# Nanobody variants against a Brachyspira FkbM family methyltransferase

Target, an FkbM family methyltransferase from Brachyspira: MNYIKNINQVKNKNIIDAGGYIGDSAIVFSDYTDKNIYSFEPFLQNYNLMLKTVELNKKNNIIPVNMALGNENKEISIYSNSDTANSGLSVETKQSDINSFENKVKMVTLDSYVKENNIEVGLIKTDLEGFEQSFLKGALETIKEQKPVLIISIYHNYSDFFEIKPMIENLNLGYKFRIIKNRLNKVISETKLLAEIY

Starting nanobody, numbered sequentially along the chain: QVQLVESGGGLVQPGGSLRLSCAASGSTSSIVLIGWYRQAPGEQRESVASMNQYGNTDYADSVKGRFTISRDNAKNTVALQMNSLKPEDTAVYYCHAYAIIRGRLYSYWGQGTQVTVSS

Here is the predicted structure of the unmutated complex.
């Protein structure tokens, strides 16, 4: 987090954690704001673990949200098997596992959620297992109006590495970009795009 | 505040059935997850079944296919239908809920109801 130039400006604003998983990253990010972190996780097993993580760590400013973030408001089907809470499964695209269980979840755009809940956004972090571009299409108004710090996973799809930066750059808001790699991973590095206005 | 009151426990023979009920009151619209835990003597409390506000369910492997969680929103009740009961299902069963109230997570427990599966 020390690599974020505007981290002190996040302190009085909310954080969006898109792809909250079991809540582990939300615990870390919650220390950088006096406001709330809204952690979105559509997959029920991960959401249940997130609720337990938040309770056990006594983090009063984390708001777990059992919704998907995407490019439109609708009900979607997500598919899981019973043996994994640790793997992200693709929303609407998992058709290869005959033993999958269908769960219906609400998908919302970040723009509609932020507007409906009057959220002031200082930072958006994503790890959406390849749905980052769909998320960003639903977040463009928030990005244009509020100009948050963006930390976006870009290694899930080949196209993300080349297409996400232009999506933000073409907004002409003055974002400056840096690449961040997580050195704790072994063979596959988690590559993130950091975008800030400074 | 949320209050949870269980009922429906008792003594049953192996292979039998019981239906537990949990009545919720108070800020029930704030509940994001509700379900059942159980605790056998000398063991830790374990999750049995849960349901989110959309009706999606999650079950412990040991009860899949035998137990069914259901909800009656009109009565603010959550039920656990327990079929094909085994001696190892003997425990105190607790209703549990997570609620988010004014942006804060709260955990609520019922008093527990005894289920005994014995010949």
């Amino acid at each position: 987090m020390n690599y974020i130039k505007n981290i002190n400006q996040v302190k009085n604003k909310n954080i969006i954690d898109a792809g909250g998983y079991i809540g582990d990253s939300a615990i870390v990010f919650s220390d950088y704001t006096d406001k709330n972190i809204y952690s979105f996780e559509p997959f029920l097993q991960n959401y249940n673990l997130m609720l337990k993580t938040v309770e056990l760590n006594k983090k009063n400013n984390i708001i777990p949200v059992n919704m998907a973030l995407g490019n439109e408001n609708k009900e979607i089907s997500i598919y899981s098997n019973s043996d994994t809470a640790n793997s992200g499964l693709s929303v609407e695209t998992k058709q290869s596992d005959i033993n999958s269980f269908e769960n219906k979840v609400k998908m919302v755009t970040l723009d509609s959620y932020v507007k409906e809940n009057n959220i002031e956004v200082g930072l958006i972090k994503t790890d959406l297992e390849g749905f980052e571009q769909s998320f960003l299409k639903g977040a463009l108004e928030t990005i244009k109006e509020q100009k948050p710090v963006l930390i976006i996973s870009i290694y899930h799809n080949y196209s993300d590495f080349f297409e996400i930066k232009p999506m933000i750059e073409n907004l002409n808001l003055g974002y400056k970009f840096r690449i961040i790699k997580n050195r704790l991973n072994k063979v596959i590095s988690e590559t993130k795009l950091l975008a800030e206005i400074y | 505040q949320v209050q949870l009151v269980e009922s429906g426990g008792g003594l049953v023979q192996p292979g039998g059935s019981l239906r537990l009920s949990c009545a919720a009151s108070g800020s029930t619209s704030s509940i994001v997850l509700i379900g059942w835990y159980r605790q056998a003597p000398g063991e830790q409390r374990e999750s049995v079944a849960s349901m989110n506000q959309y009706g999606n369910t999650d079950y412990a492997d040991s009860v899949k296919g035998r137990f069914t969680i259901s909800r009656d929103n009109a009565k603010n009740t959550v039920a656990l239908q327990m079929n094909s009961l085994k001696p190892e299902d003997t425990a105190v069963y607790y209703c549990h809920a997570y609620a988010i109230i004014r942006g804060r997570l709260y955990s609520y427990w019922g008093q527990g109801t005894q289920v005994t599966v014995s010949s």

All structures and effects on binding described here are computed predictions, and none has been tested by experiment.

## D58→Y

The edit D58→Y in the binder's CDR2 is predicted to diminish binding sharply. The aspartate rests against target L44 and Q45, whereas tyrosine only grazes L44 and N48, suggesting that the ring fits poorly against this helix. The starting nanobody remains the parent sequence.

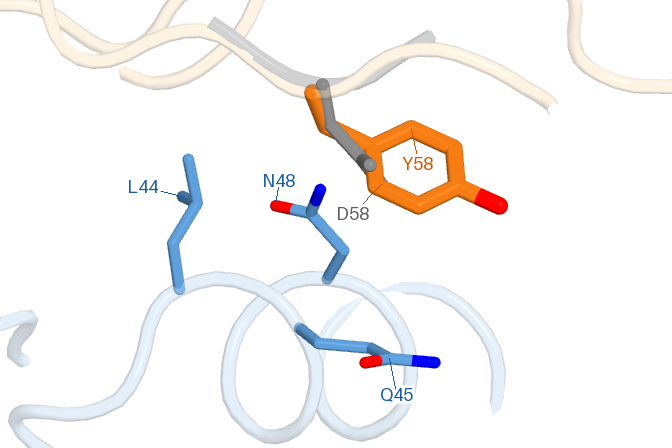
D58→Y beside target L44, Q45 and N48, with the old side chain gray, the new one orange and target residues blue. The close-ups each come from a single predicted structure, whose polar contacts are dashed; the text goes by what most predictions agree on, which may be fewer bonds.

## Y98→R

In CDR3, Y98→R ranks far worse and is dropped. Tyrosine lies against target L51 and hydrogen-bonds to E55. Arginine could in principle pair with that glutamate, but the variant has no reliable modeled placement, so its contacts are unknown.

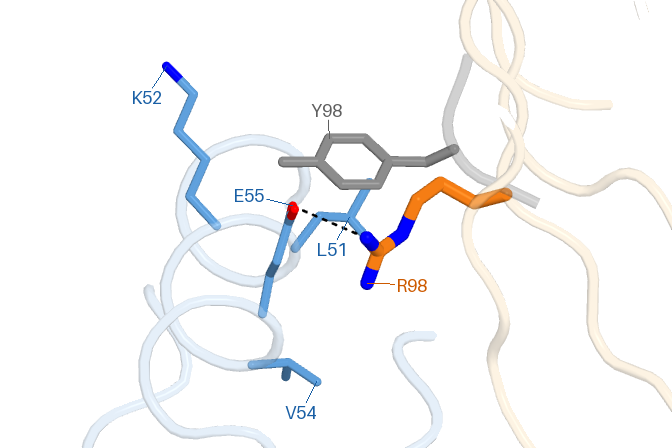
Y98→R with target L51, K52, V54 and E55.

## R104→Y

The CDR3 variant R104→Y comes out far behind in the prediction, so arginine stays. It only brushes target N60, and tyrosine's position is uncertain. These contacts do not explain so large a loss.

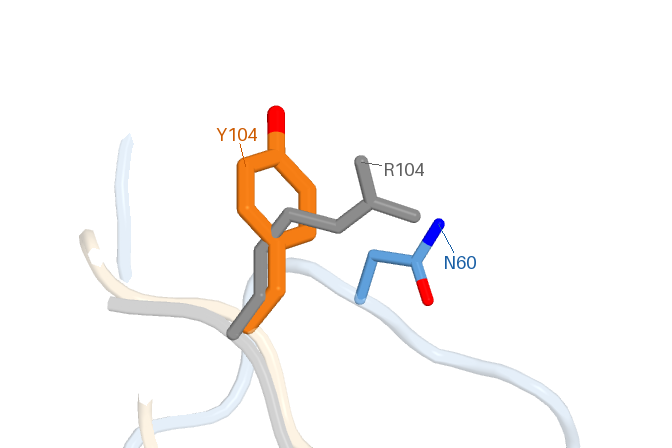
R104→Y with target N60.

## I100→E

The CDR3 edit I100→E is predicted to be very harmful and is discarded. Isoleucine makes a nonpolar contact with target P64, while glutamate cannot be placed with confidence. Putting a charge against the proline ring may be costly.

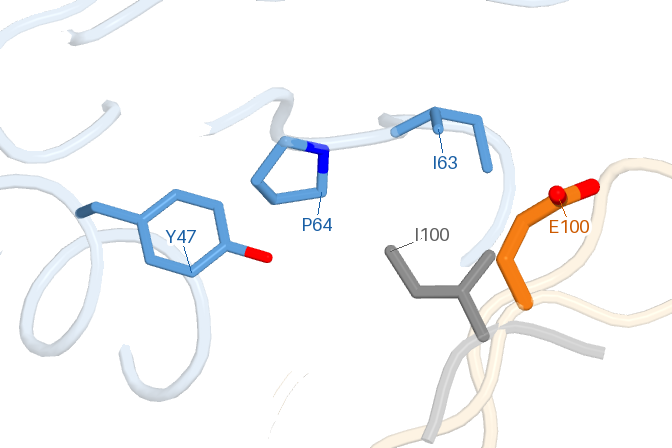
I100→E with target Y47, I63 and P64.

## Y98→F

Removing the binder's tyrosine hydroxyl through Y98→F is predicted to impair binding severely. No dependable bound arrangement emerges. Phenylalanine retains a ring that could cover target L51 but cannot hydrogen-bond to E55, which suggests that this bond matters. Y98 stays.

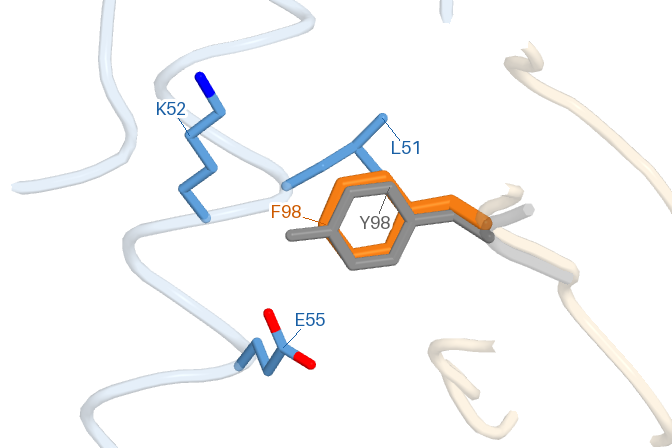
Y98→F with target L51, K52 and E55.

## N52→L

With N52→L in CDR2, the variant ranks far worse and is set aside. Asparagine touches target L44 and hydrogen-bonds to N66. Leucine's placement is unresolved, but it is similar in size and lacks the amide, so the missing bond is a plausible cause.

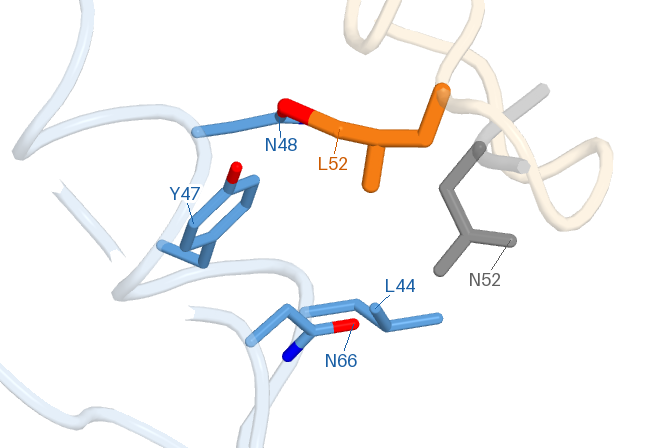
N52→L with target L44, Y47, N48 and N66.

## N56→E and R104→S

Together, N56→E in CDR2 and R104→S in CDR3 are predicted to diminish binding greatly. In the parent sequence, binder N56 contacts target N103 and hydrogen-bonds to the backbone of target K104, while binder R104 skims target N60. Neither replacement has a trustworthy position, and this variant cannot separate their effects. Neither is kept.

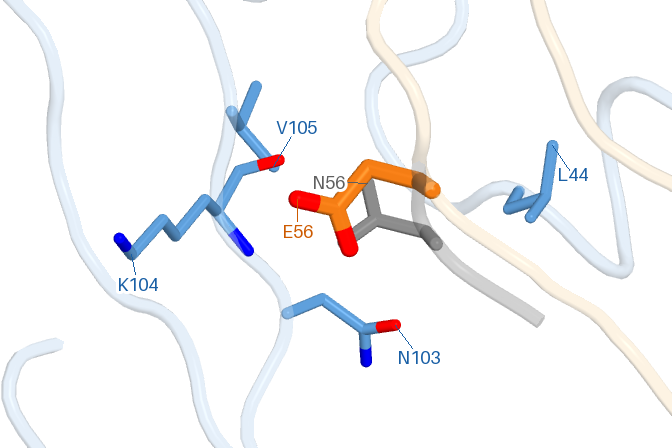
N56→E with target L44, N103, K104 and V105.

## Y54→W

The CDR2 edit Y54→W is predicted to boost binding. Tyrosine leans on target K106, whereas tryptophan lies against the target loop residues N66 and M67. The broader ring may gain by covering the nonpolar methionine. This variant becomes the parent sequence.

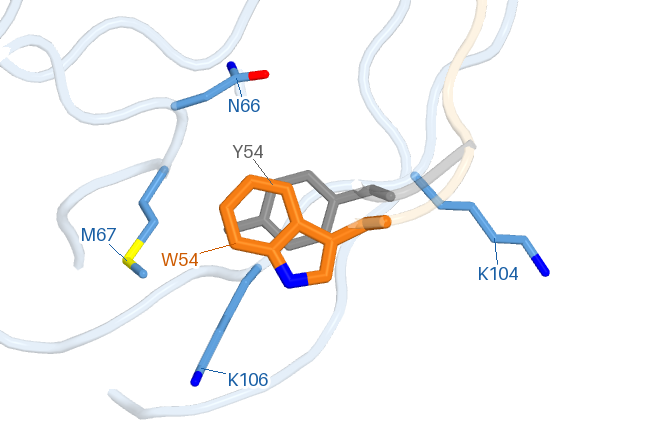
Y54→W with target N66, M67, K104 and K106.

## R104→S

Made alone, the binder edit R104→S ranks worse and is not retained. In the current parent sequence, arginine rests against target N60, which the short serine scarcely reaches. Since tyrosine also fares poorly here, arginine's flexible reach or its charge may matter more than bulk.

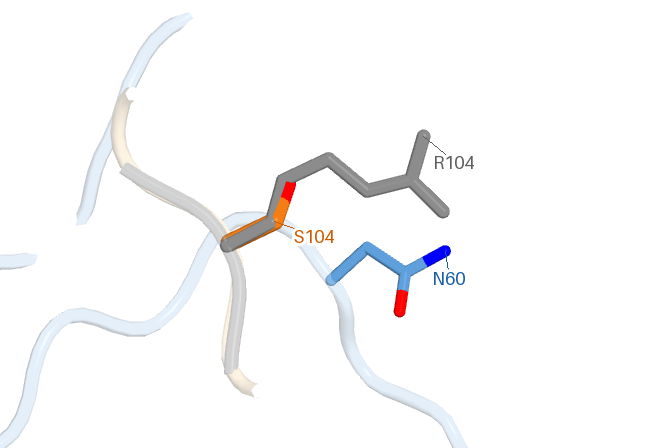
R104→S with target N60.

## I100→F and G103→M

The CDR3 pair I100→F and G103→M comes out far behind in the prediction. Phenylalanine contacts target I63 and P64, as isoleucine does in the parent sequence. Methionine settles against target Y38 and I63, where glycine only skirts N36, N60 and I63. These contacts do not account for the loss. Crowding or reduced loop flexibility is possible, but neither edit can be singled out, and both are dropped.

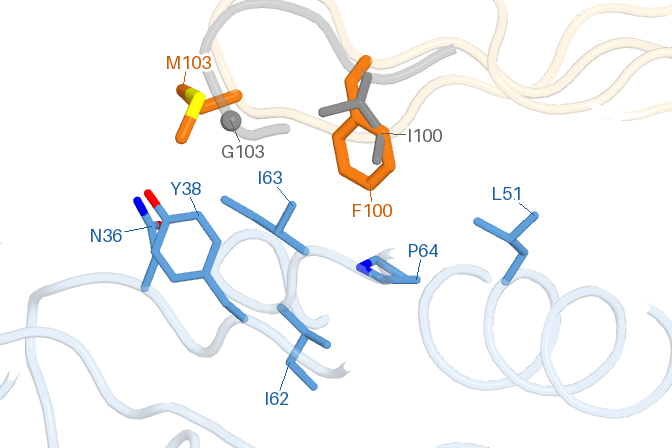
I100→F and G103→M with target N36, Y38, L51, I62, I63 and P64.

## L105→M

In CDR3, L105→M is predicted to impair binding. Methionine keeps leucine's contacts with target L51, V54 and E55, reaches P64 and forms a backbone-to-backbone hydrogen bond with N60. Elsewhere, binder D58 gains a hydrogen bond to target N48, the binder's G103 backbone gains one to target N36, and binder R104 meets target N61. The added contacts leave the decline unexplained and show that a busier interface need not rank better. Leucine stays.

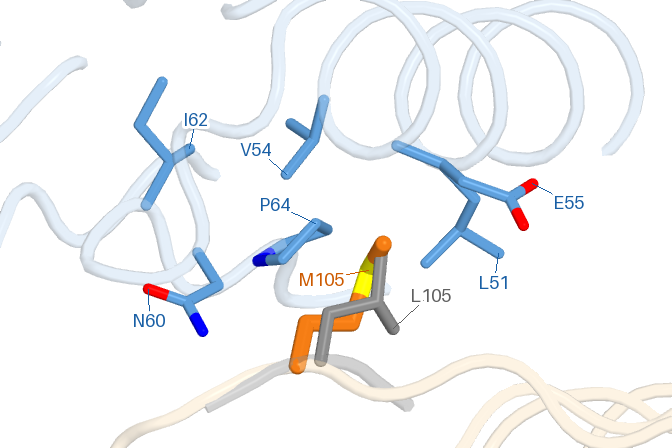
L105→M with target L51, V54, E55, N60, I62 and P64.

## V32→T and W54→Y

Combining V32→T in CDR1 with W54→Y in CDR2 is predicted to be helpful. Threonine preserves valine's contact with target L51, and also touches and hydrogen-bonds to target Y47. The restored tyrosine gives up tryptophan's contact with target M67, lies along N66, K104, V105 and K106, and hydrogen-bonds to the N66 backbone.

This variant differs from the starting nanobody only by V32→T, so its advantage over the start belongs to threonine, probably because it adds a hydroxyl while keeping valine's shape. Both edits carry forward into the parent sequence.

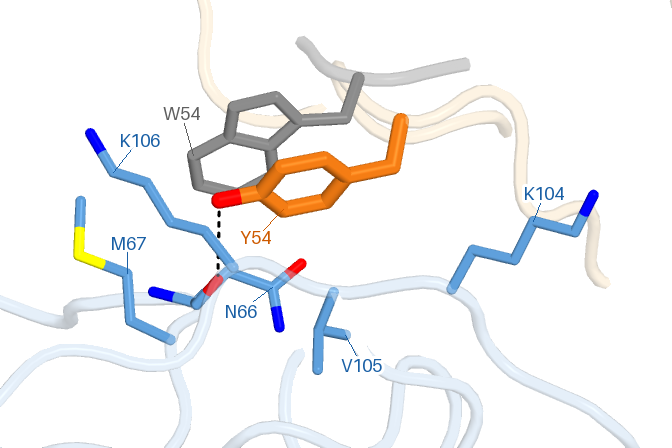
W54→Y with target N66, M67, K104, V105 and K106.

## Y98→W

The binder edit Y98→W ranks far worse, leaving the parent sequence unchanged. Tryptophan still touches target L51 and E55 but lacks tyrosine's hydrogen bond to E55. Binder S107 also loses its bond to that glutamate, and binder T32 loses contact with target L51. Taken with the arginine and phenylalanine variants, this suggests that the site needs both tyrosine's ring and its precisely placed hydroxyl.

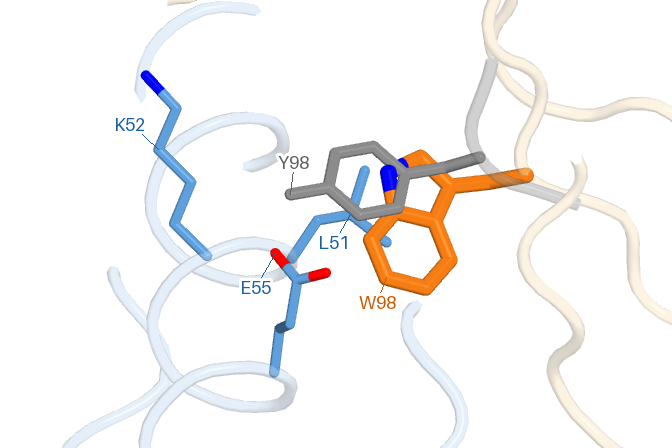
Y98→W with target L51, K52 and E55.

## D58→L

With D58→L in CDR2, the variant comes out ahead in the prediction and becomes the parent sequence. Leucine keeps aspartate's contacts with target L44 and Q45 and adds N48, although binder I100 loses touch with target I63. A medium-sized nonpolar side chain seems to suit the surface around target L44 better than a carboxylate or a bulky tyrosine.

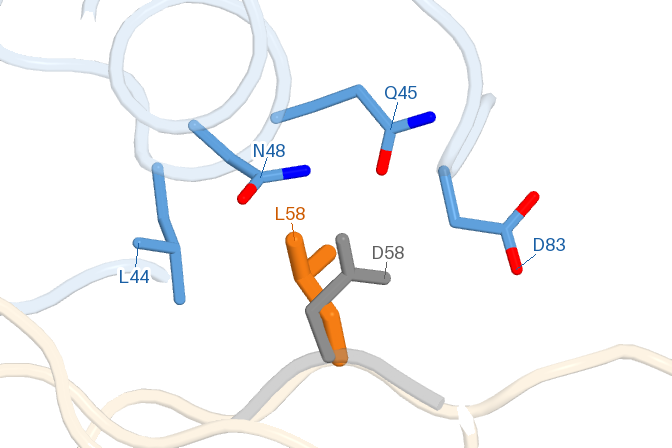
D58→L with target L44, Q45, N48 and D83.

## L58→I

At the same binder position, L58→I is predicted to be harmless, ranking about level with the parent sequence. Both isomers sit against target L44, Q45 and N48, so size and nonpolar character appear more important than branching. Leucine is retained.

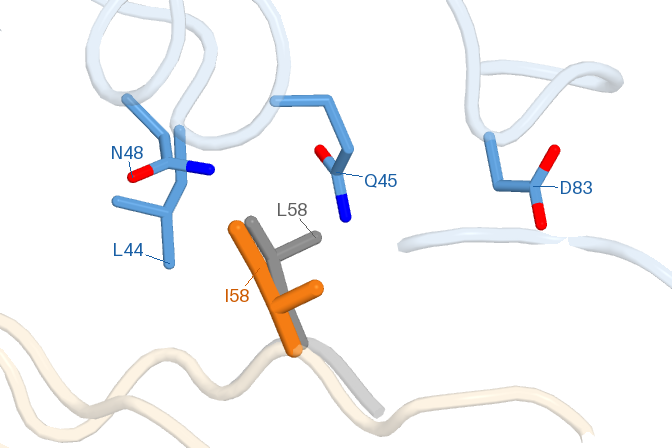
L58→I with target L44, Q45, N48 and D83.

## The final sequence

The best design overall carries V32→T and D58→L and ranks far better than the starting nanobody, with a confidently modeled interface.

Final nanobody: QVQLVESGGGLVQPGGSLRLSCAASGSTSSITLIGWYRQAPGEQRESVASMNQYGNTLYADSVKGRFTISRDNAKNTVALQMNSLKPEDTAVYYCHAYAIIRGRLYSYWGQGTQVTVSS

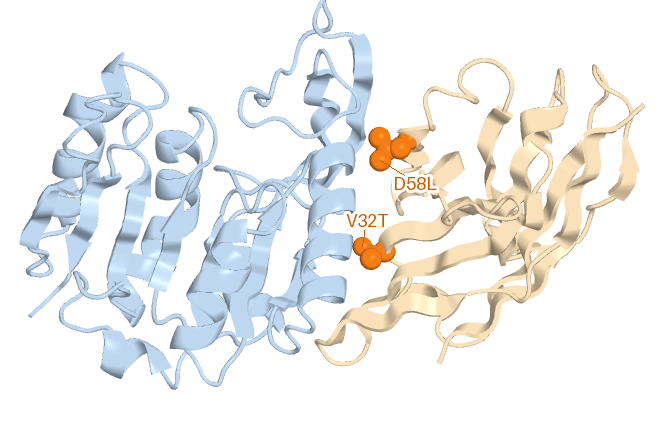
The whole final complex, with the target pale blue, the binder pale orange and the side chains changed by V32→T and D58→L as orange spheres.

## What this target wants from a binder

Along the target's helical face from L44 to E55, the predictions favor nonpolar contact combined with specific hydrogen bonds. Binder L33 and L105 cover target L51, while leucine or isoleucine at binder position 58 covers target L44. Hydroxyls supply the bonds, from binder T32 to target Y47 and from binder Y98 and S107 to target E55.

Beside the helix, the models favor asparagines at binder positions 52 and 56, bonding to target N66 and the K104 backbone, and an aromatic ring at position 54. They also favor keeping binder I100 against target P64 and binder R104 against target N60. In the final model, the binder's framework K64 forms a salt bridge with target D83, although binder D61 places a like charge nearby.

The predictions disfavor arginine, phenylalanine or tryptophan at binder position 98, leucine at 52, tyrosine at 58, glutamate at 100, tyrosine or serine at 104, and methionine at 105. The evidence against N56→E, I100→F and G103→M is less direct, because each appears only alongside another edit.